Q: The target is a TonB-dependent receptor from Rikenellaceae, with this sequence: MYIVNGKPTTTIAHIAPENIEKIDELPADEETIARYGAAASHGVLLVTLRYDEPARFDRDSTFGSYIARQVKWGADEPAARVVVRYKITPEGRTVVSKELEATDNRLKRRVLKAIAEAPAWQPARKNGVPVESEGVLRIQLPIGKRMPRPVELVFR

The starting minibinder is: SSPREDLMALAKAIIEEARRMNRGNRRMVEGNPDLRGLHEMAESLHRMATNGDYDEREAKNLLLMAFKLLRELRRLIRAVERAQQ

Here is the predicted structure of the unmutated complex.
Amino acid sequence: MYIVNGKPTTTIAHIAPENIEKIDELPADEETIARYGAAASHGVLLVTLRYDEPARFDRDSTFGSYIARQVKWGADEPAARVVVRYKITPEGRTVVSKELEATDNRLKRRVLKAIAEAPAWQPARKNGVPVESEGVLRIQLPIGKRMPRPVELVFR
Amino acid sequence: SSPREDLMALAKAIIEEARRMNRGNRRMVEGNPDLRGLHEMAESLHRMATNGDYDEREAKNLLLMAFKLLRELRRLIRAVERAQQ
Repeated sequence: MYIVNGKPTTTIAHIAPENIEKIDELPADEETIARYGAAASHGVLLVTLRYDEPARFDRDSTFGSYIARQVKWGADEPAARVVVRYKITPEGRTVVSKELEATDNRLKRRVLKAIAEAPAWQPARKNGVPVESEGVLRIQLPIGKRMPRPVELVFR
Repeated sequence: SSPREDLMALAKAIIEEARRMNRGNRRMVEGNPDLRGLHEMAESLHRMATNGDYDEREAKNLLLMAFKLLRELRRLIRAVERAQQ
């Protein structure tokens, strides 16, 4: 039996992992069955989500694919990666909260500019109220190009 | 879909999220023994999820292990980030 944010639920297959705050298990004991009924006879998974409605970005299939398309980085440029943690405000703005990795400063500047110019999200909601949420953006360009190997591998 | 299939689908999604976080924090993972351990665990769970045939109870246990890994990875990455300030 699944309980998601206090509501009995028939499937958990489509829950976004980034929205999961906690997963608890209740055993199939007398108290649990008394509380949740016969459907709890094999135990209960209690899933706590961070939001009732996660933030939604309506451009491209993902925010990452949108940002990657906005960044000019030619096929002949070196492979580079930028990773940032960001917040989505209740107003839907994207705010970078931490620069986690940047292998190239030009790519970083262009990614940050693309984030600053991005359209607003539909913000996350909890109990109908817009709330702050967070995410991690990983941009590696050019698409499909491998990062350079460490120098020590040149002679193997 | 069956409960087994639903549990496996979520477990696989969680494992993949942990693997994406490791790739997104590669320098930090390479420089931190605890994060390297969590990376290795994520790769082990990925192999188990890909190669195993699980009943409902086993799928539930894999899901719980996967989420425990993701939670530890989140916590440790944030701790390392705070230490870099």

A: All the structures and outcomes that follow are computed predictions, with no experimental measurement behind them.

Q: What does Leu70→Arg do? This leucine, in the binder's third helix, only grazes target Pro17.

A: Predicted affinity is far lower, so the starting design stays. The variant has no reliably placed binding pose, which leaves no new contacts to examine. A long, charged side chain may fit poorly where leucine sits, beside a nonpolar part of the target.

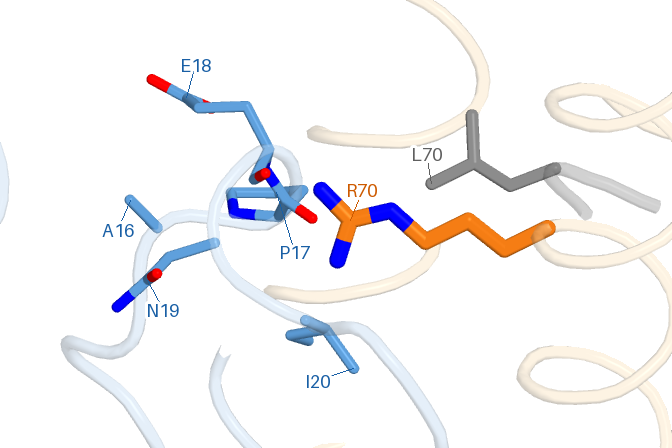
Leu70→Arg is overlaid on the earlier pose near target Pro17, Glu18 and Ile20, with the old side chain gray, the new one orange and target residues blue. Only one of the repeated predictions is pictured each time, with dashes for its possible hydrogen bonds; only those that persist from model to model count as bonds in the text.

Q: In the same helix, Phe67 lies against target Ile20, Glu21, Lys22 and Ile23. What about Phe67→Gly?

A: This edit is predicted to be strongly deleterious and is dropped. Again the binder's placement becomes uncertain. Glycine removes the ring that covers this stretch of the target, and its flexibility may also weaken the helix.

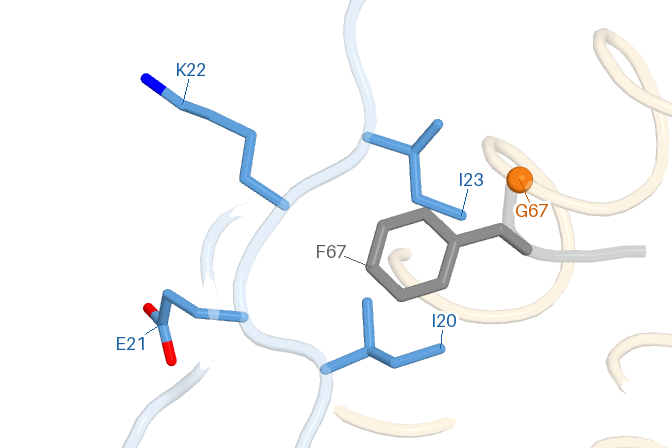
Phe67→Gly is overlaid on the earlier pose beside target Ile20, Glu21, Lys22 and Ile23.

Q: Arg74, also in the third helix, hydrogen-bonds to the backbone of target Pro17 and Ile20 and sits near target Arg50. How does Arg74→Asp fare?

A: It is expected to enhance affinity, and this becomes the best design so far. Asp74 has no lasting contact with the target, but the backbone of binder Gly24 now hydrogen-bonds to target Arg138, and binder Arg78 rests against target Arg85. Binder Arg26 no longer lies close to target Arg81, and binder Glu81 loses contact with target Lys98. Less repulsion between positive charges may outweigh the lost hydrogen bonds, at least in this sequence.

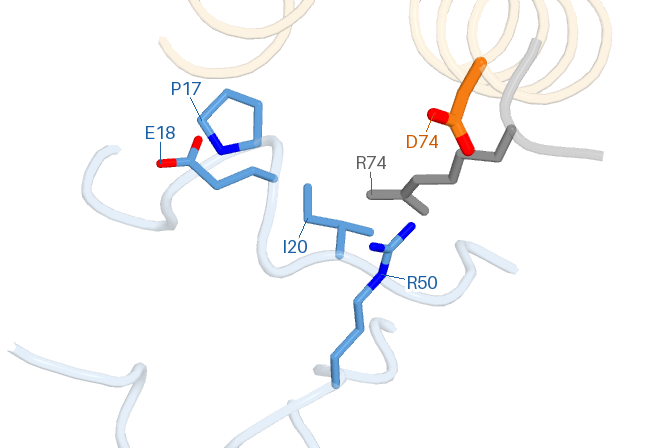
Arg74→Asp is shown with target Pro17, Glu18, Ile20 and Arg50.

Q: What happens with Ala13→Gly + Gly24→Asp, in the binder's first helix? Ala13 touches target Pro17, and Gly24 has that backbone bond to target Arg138.

A: Predicted affinity is higher, so both edits join Asp74 in the best design so far. Gly13 only brushes Pro17, while Asp24 trades the backbone bond for packing against target Val83 and Val136. Binder Asn25 gains a hydrogen bond to target Arg85, and binder Arg26 forms a salt bridge with target Glu101, though it is near target Arg81 again. An acidic residue plausibly suits this arginine-rich area, but neither edit can be credited alone.

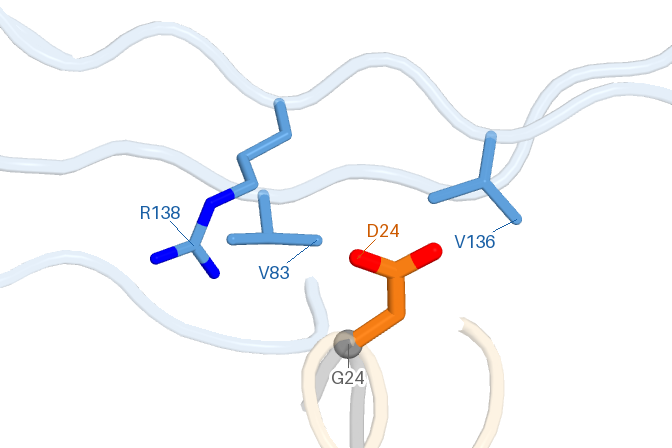
Gly24→Asp is shown near target Val83, Val136 and Arg138, with the old binder overlaid on the new pose.

Q: And Leu7→Gln? This first-helix leucine rests against target Tyr2.

A: The edit is predicted to be neutral and is not kept. Gln7 still touches Tyr2, although binder Glu30 loses its contact with target Phe155. Glutamine's methylene groups may provide enough surface for the tyrosine ring.

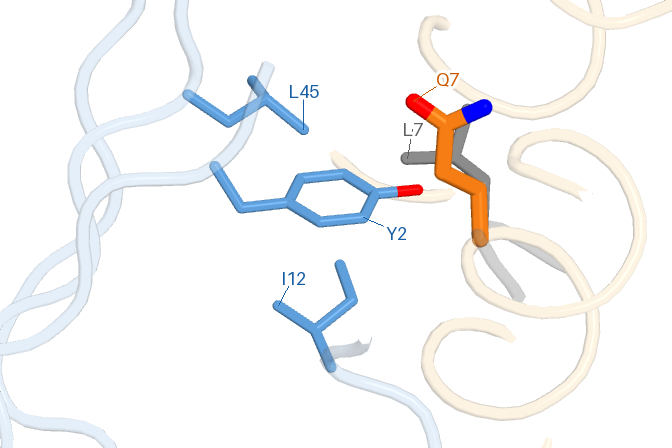
Leu7→Gln is shown with target Tyr2, Ile12 and Leu45.

Q: What about Leu7→Gln + Asp74→Arg? Leu7 meets target Tyr2, while Asp74 has no regular partner on the target.

A: Predicted affinity is about the same, and the best design so far stands. Gln7 touches target Tyr2 and Leu45. Arg74 bonds to the backbone of target Pro17, Glu18 and Ile20, but lies near target Arg50, and binder Asp24 loses target Val83. These gains and losses may cancel.

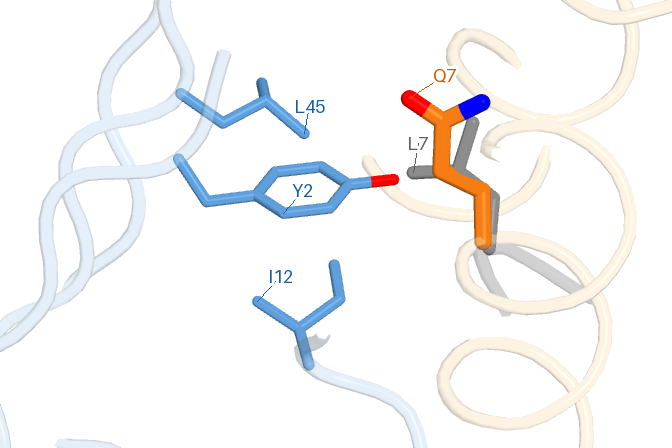
Leu7→Gln, one edit of the pair, appears beside target Tyr2, Ile12 and Leu45.

Q: Binder Asp24 lies against target Val83 and Val136. Glu81, in the third helix, forms a salt bridge with target Arg85 and touches target Lys98. What comes of Asp24→Met + Glu81→His?

A: The pair is expected to reduce affinity sharply and is discarded. Met24 contacts target Val136 and Arg138. His81 hydrogen-bonds to Arg85, makes a backbone hydrogen bond with Lys98, and touches both Lys98 and target Leu100. Binder Asn25 loses its bond to Arg85, and binder Glu30 loses target Phe155. Removing acidic side chains from a basic surface probably costs more than the new packing returns, though each edit's share is unknown.

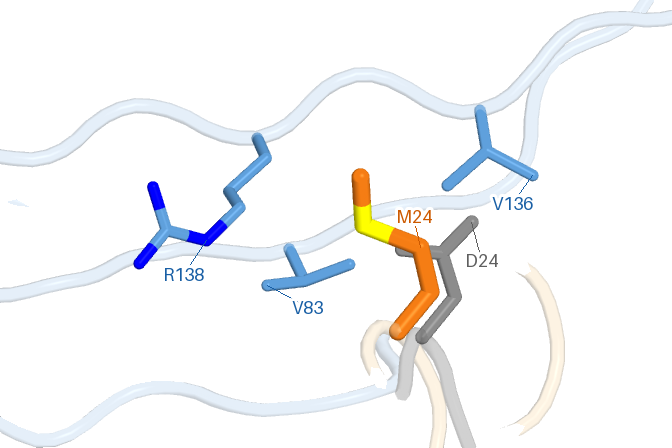
Asp24→Met is shown with target Val83, Val136 and Arg138.

Q: How does Leu64→Tyr do? This third-helix leucine sits against target Ile23.

A: Predicted affinity is much lower, so leucine stays. Tyr64 finds no stable contact and the binder shifts on the target. Binder Pro3 loses its backbone bond with target Tyr2, binder Leu10 leaves target Ile15, and binder Asp24 leaves target Val83. The larger, more polar ring probably cannot fit in leucine's place, which would explain a disturbance across the interface.

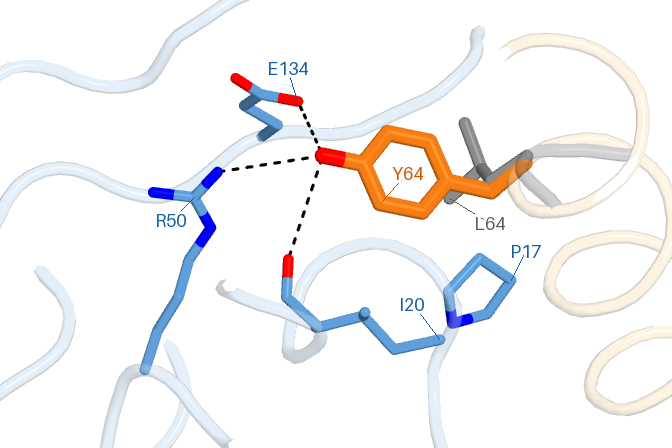
Leu64→Tyr is shown with target Pro17, Ile20, Arg50 and Glu134, with the old binder overlaid on the new pose.

Q: What does Asp74→Arg do alone, given that the aspartate makes no consistent target contact?

A: It is predicted to be neutral, and Asp74 remains. Arg74 regains its bonds to the backbone of target Pro17 and Ile20, while binder Asp24 and Glu30 lose target Val83 and Phe155, respectively. Aspartate's earlier advantage therefore seems to depend on the rest of the sequence, since it is no longer evident with Gly13 and Asp24 present.

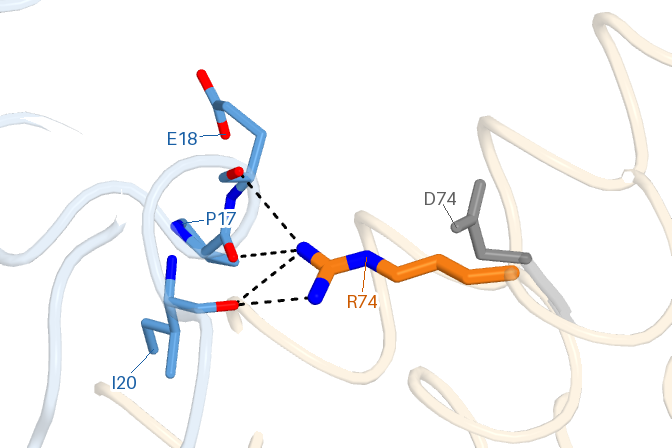
Asp74→Arg is shown with target Pro17, Glu18 and Ile20.

Q: Asn25, in the binder's first helix, hydrogen-bonds to target Arg85, and Lys60, in the third, rests on target Glu25 in a salt bridge. What about Asn25→Ile + Lys60→Glu?

A: Together they are predicted to be deleterious, and neither is kept. Ile25 has no lasting target contact, and Glu60 touches target Leu45 but puts a negative charge beside target Glu25. Gains elsewhere, including a salt bridge from binder Asp24 to target Arg138, apparently fail to compensate. The charge reversal, the lost hydrogen bond or both could be responsible.

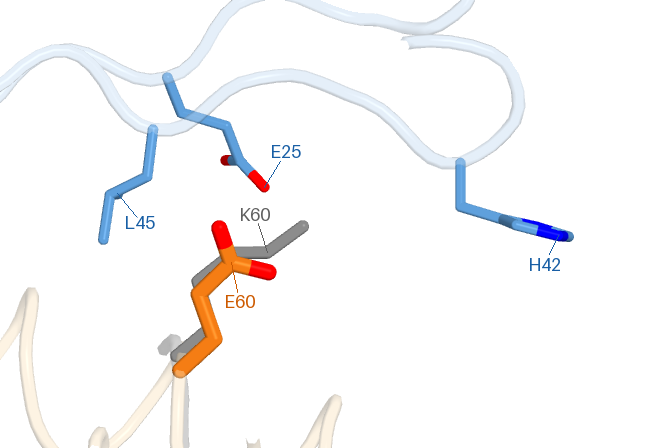
Lys60→Glu is shown with target Glu25, His42 and Leu45.

Q: And Asp34→Glu + Tyr54→Phe? Asp34 is in the binder's second helix and Tyr54 in a loop, and neither consistently touches the target.

A: Little change in affinity is expected, and the edits are not carried forward. The new residues do not engage the target either, though binder Asn25 loses its bond to target Arg85. Both swaps are conservative and outside the contact surface, which probably explains the tolerance.

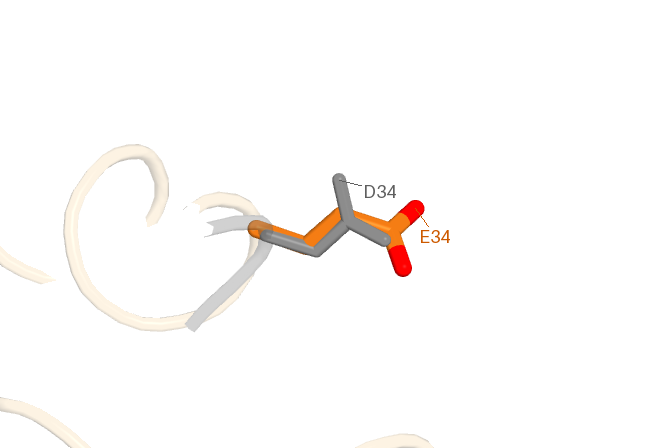
Asp34→Glu is shown with no target residue near enough to draw.

Q: What happens with Pro33→Ala + Asp74→Arg? Neither Pro33, in the second helix, nor Asp74 has a stable target contact.

A: Predicted affinity is essentially unchanged, so the best design so far stays. Ala33 remains off the interface, Arg74 again bonds to the backbone of target Pro17 and Ile20, and binder Glu30 loses target Phe155. This resembles Asp74→Arg alone, suggesting that the proline matters little.

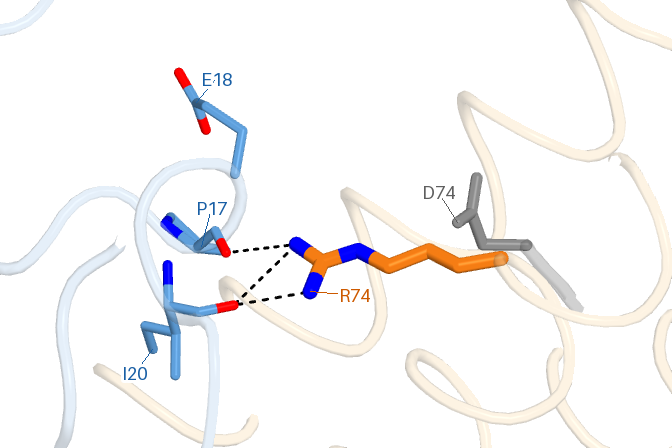
Asp74→Arg, one edit of the pair, appears beside target Pro17, Glu18 and Ile20.

Q: In the first helix, Asp6 touches target Tyr2 and Thr11 and hydrogen-bonds to the latter. In the third, Arg78 forms a salt bridge with target Glu134 while lying against target Arg85. How does Asp6→Ile + Arg78→Trp fare?

A: The combination is predicted to be neutral and is left out. Ile6 spreads over target Tyr2, Thr11, Ile12 and Ala13, while Trp78 has no settled partner. Binder Pro3, Leu10 and Glu30 lose contacts with target Tyr2, Ile15 and Phe155, respectively. Broader packing and less repulsion from Arg85 may offset the losses, but one edit could be masking the other.

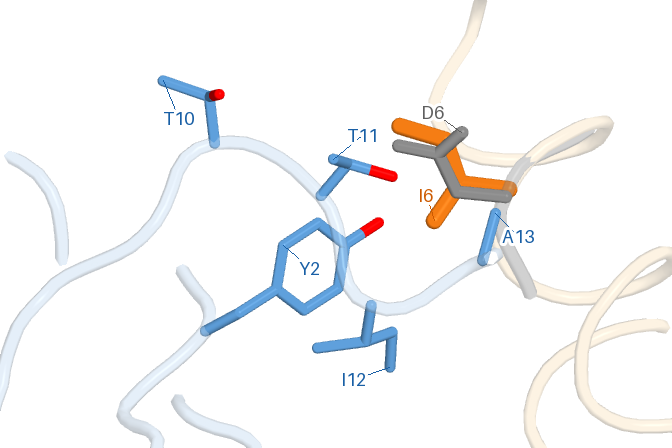
Asp6→Ile is shown with target Tyr2, Thr10, Thr11, Ile12 and Ala13.

Q: What about Asn61→Gln, at a third-helix position with no persistent target contact?

A: Expected affinity stays about level, and Asn61 is retained. The longer glutamine just reaches target Glu25, probably too lightly to matter, and binder Glu30 loses target Phe155.

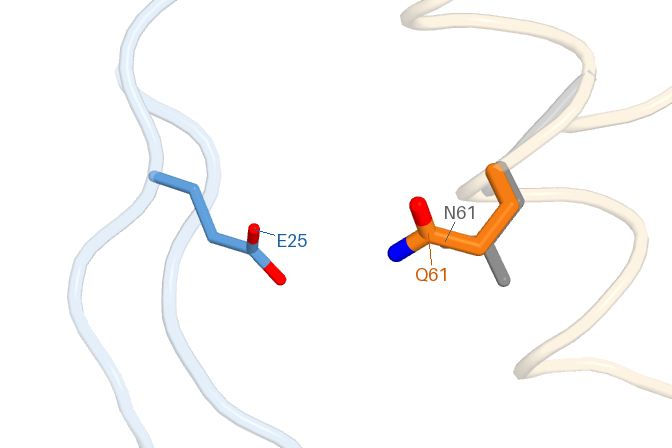
Asn61→Gln is shown with target Glu25.

Q: Arg27, in the binder's first helix, leans on target Glu101. What does Arg27→Ile do?

A: It is predicted to be neutral and is not adopted. Ile27 touches the same glutamate, which suggests that this contact does not need a positive charge.

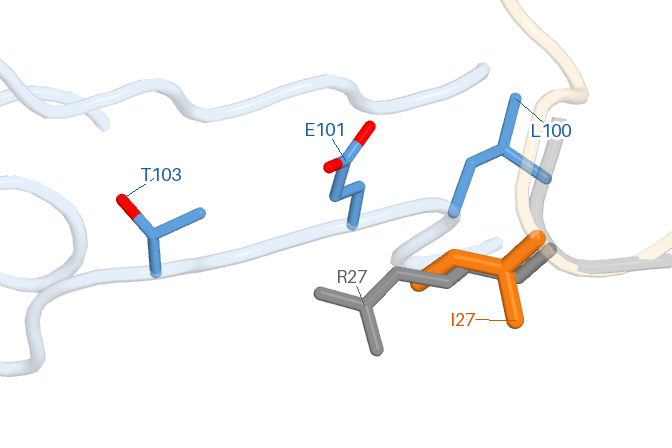
Arg27→Ile is shown with target Leu100, Glu101 and Thr103.

Q: And Lys68→Arg? This third-helix lysine has no regular contact with the target.

A: No real change in affinity is predicted, so lysine stays. Arginine keeps the charge and likewise finds no partner, presumably leaving the interface as it is.

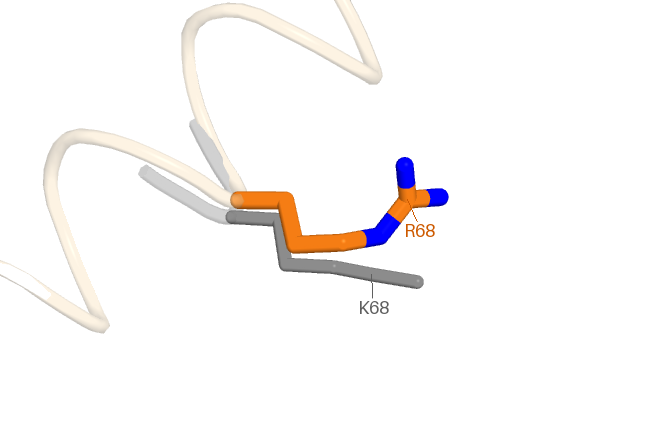
Lys68→Arg is shown with no target residue within drawing range.

Q: Which design is best overall?

A: It is the one carrying Ala13→Gly + Gly24→Asp + Arg74→Asp, with a confidently modelled interface and far higher predicted affinity than the start. Its sequence is: SSPREDLMALAKGIIEEARRMNRDNRRMVEGNPDLRGLHEMAESLHRMATNGDYDEREAKNLLLMAFKLLRELDRLIRAVERAQQ

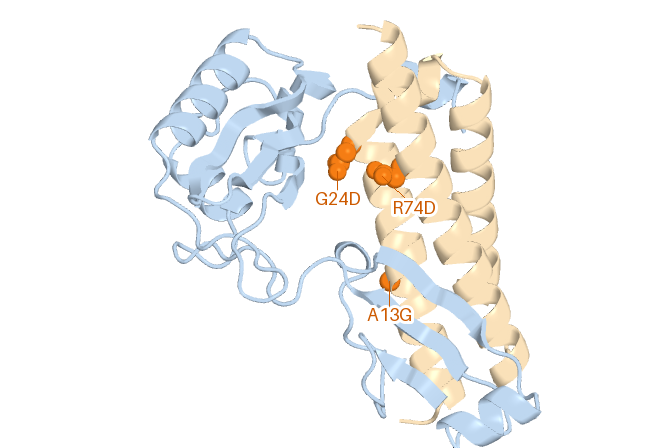
The whole final complex is shown with the target pale blue, the binder pale orange and the side chains that differ from the start as orange spheres.

Q: What does this target want from a binder?

A: The predictions favor closely fitted nonpolar side chains along target Ile20 to Ile23, supplied by binder Phe67, Leu64 and Leu63. Binder Leu10 and Ile14 extend that surface over target Ile12, Ile15 and Pro17, although they and Leu63 are never varied. Removing the ring at binder position 67, or placing tyrosine at 64 or arginine at 70, is strongly disfavored.

Around that core, the predictions favor complementary polar groups. Binder Asp24, Asn25 and Glu81 face the basic region around target Arg85 and Arg138, and binder Lys60 pairs with target Glu25. The evidence here comes from paired edits, but it argues against replacing both acids with uncharged residues, or making position 60 acidic while 25 turns nonpolar.

There is more latitude elsewhere on the binder. Position 7 accepts leucine or glutamine, 27 accepts arginine or isoleucine, and 74 accepts aspartate or arginine once Gly13 and Asp24 are present. Conservative edits away from the interface bring no predicted gain.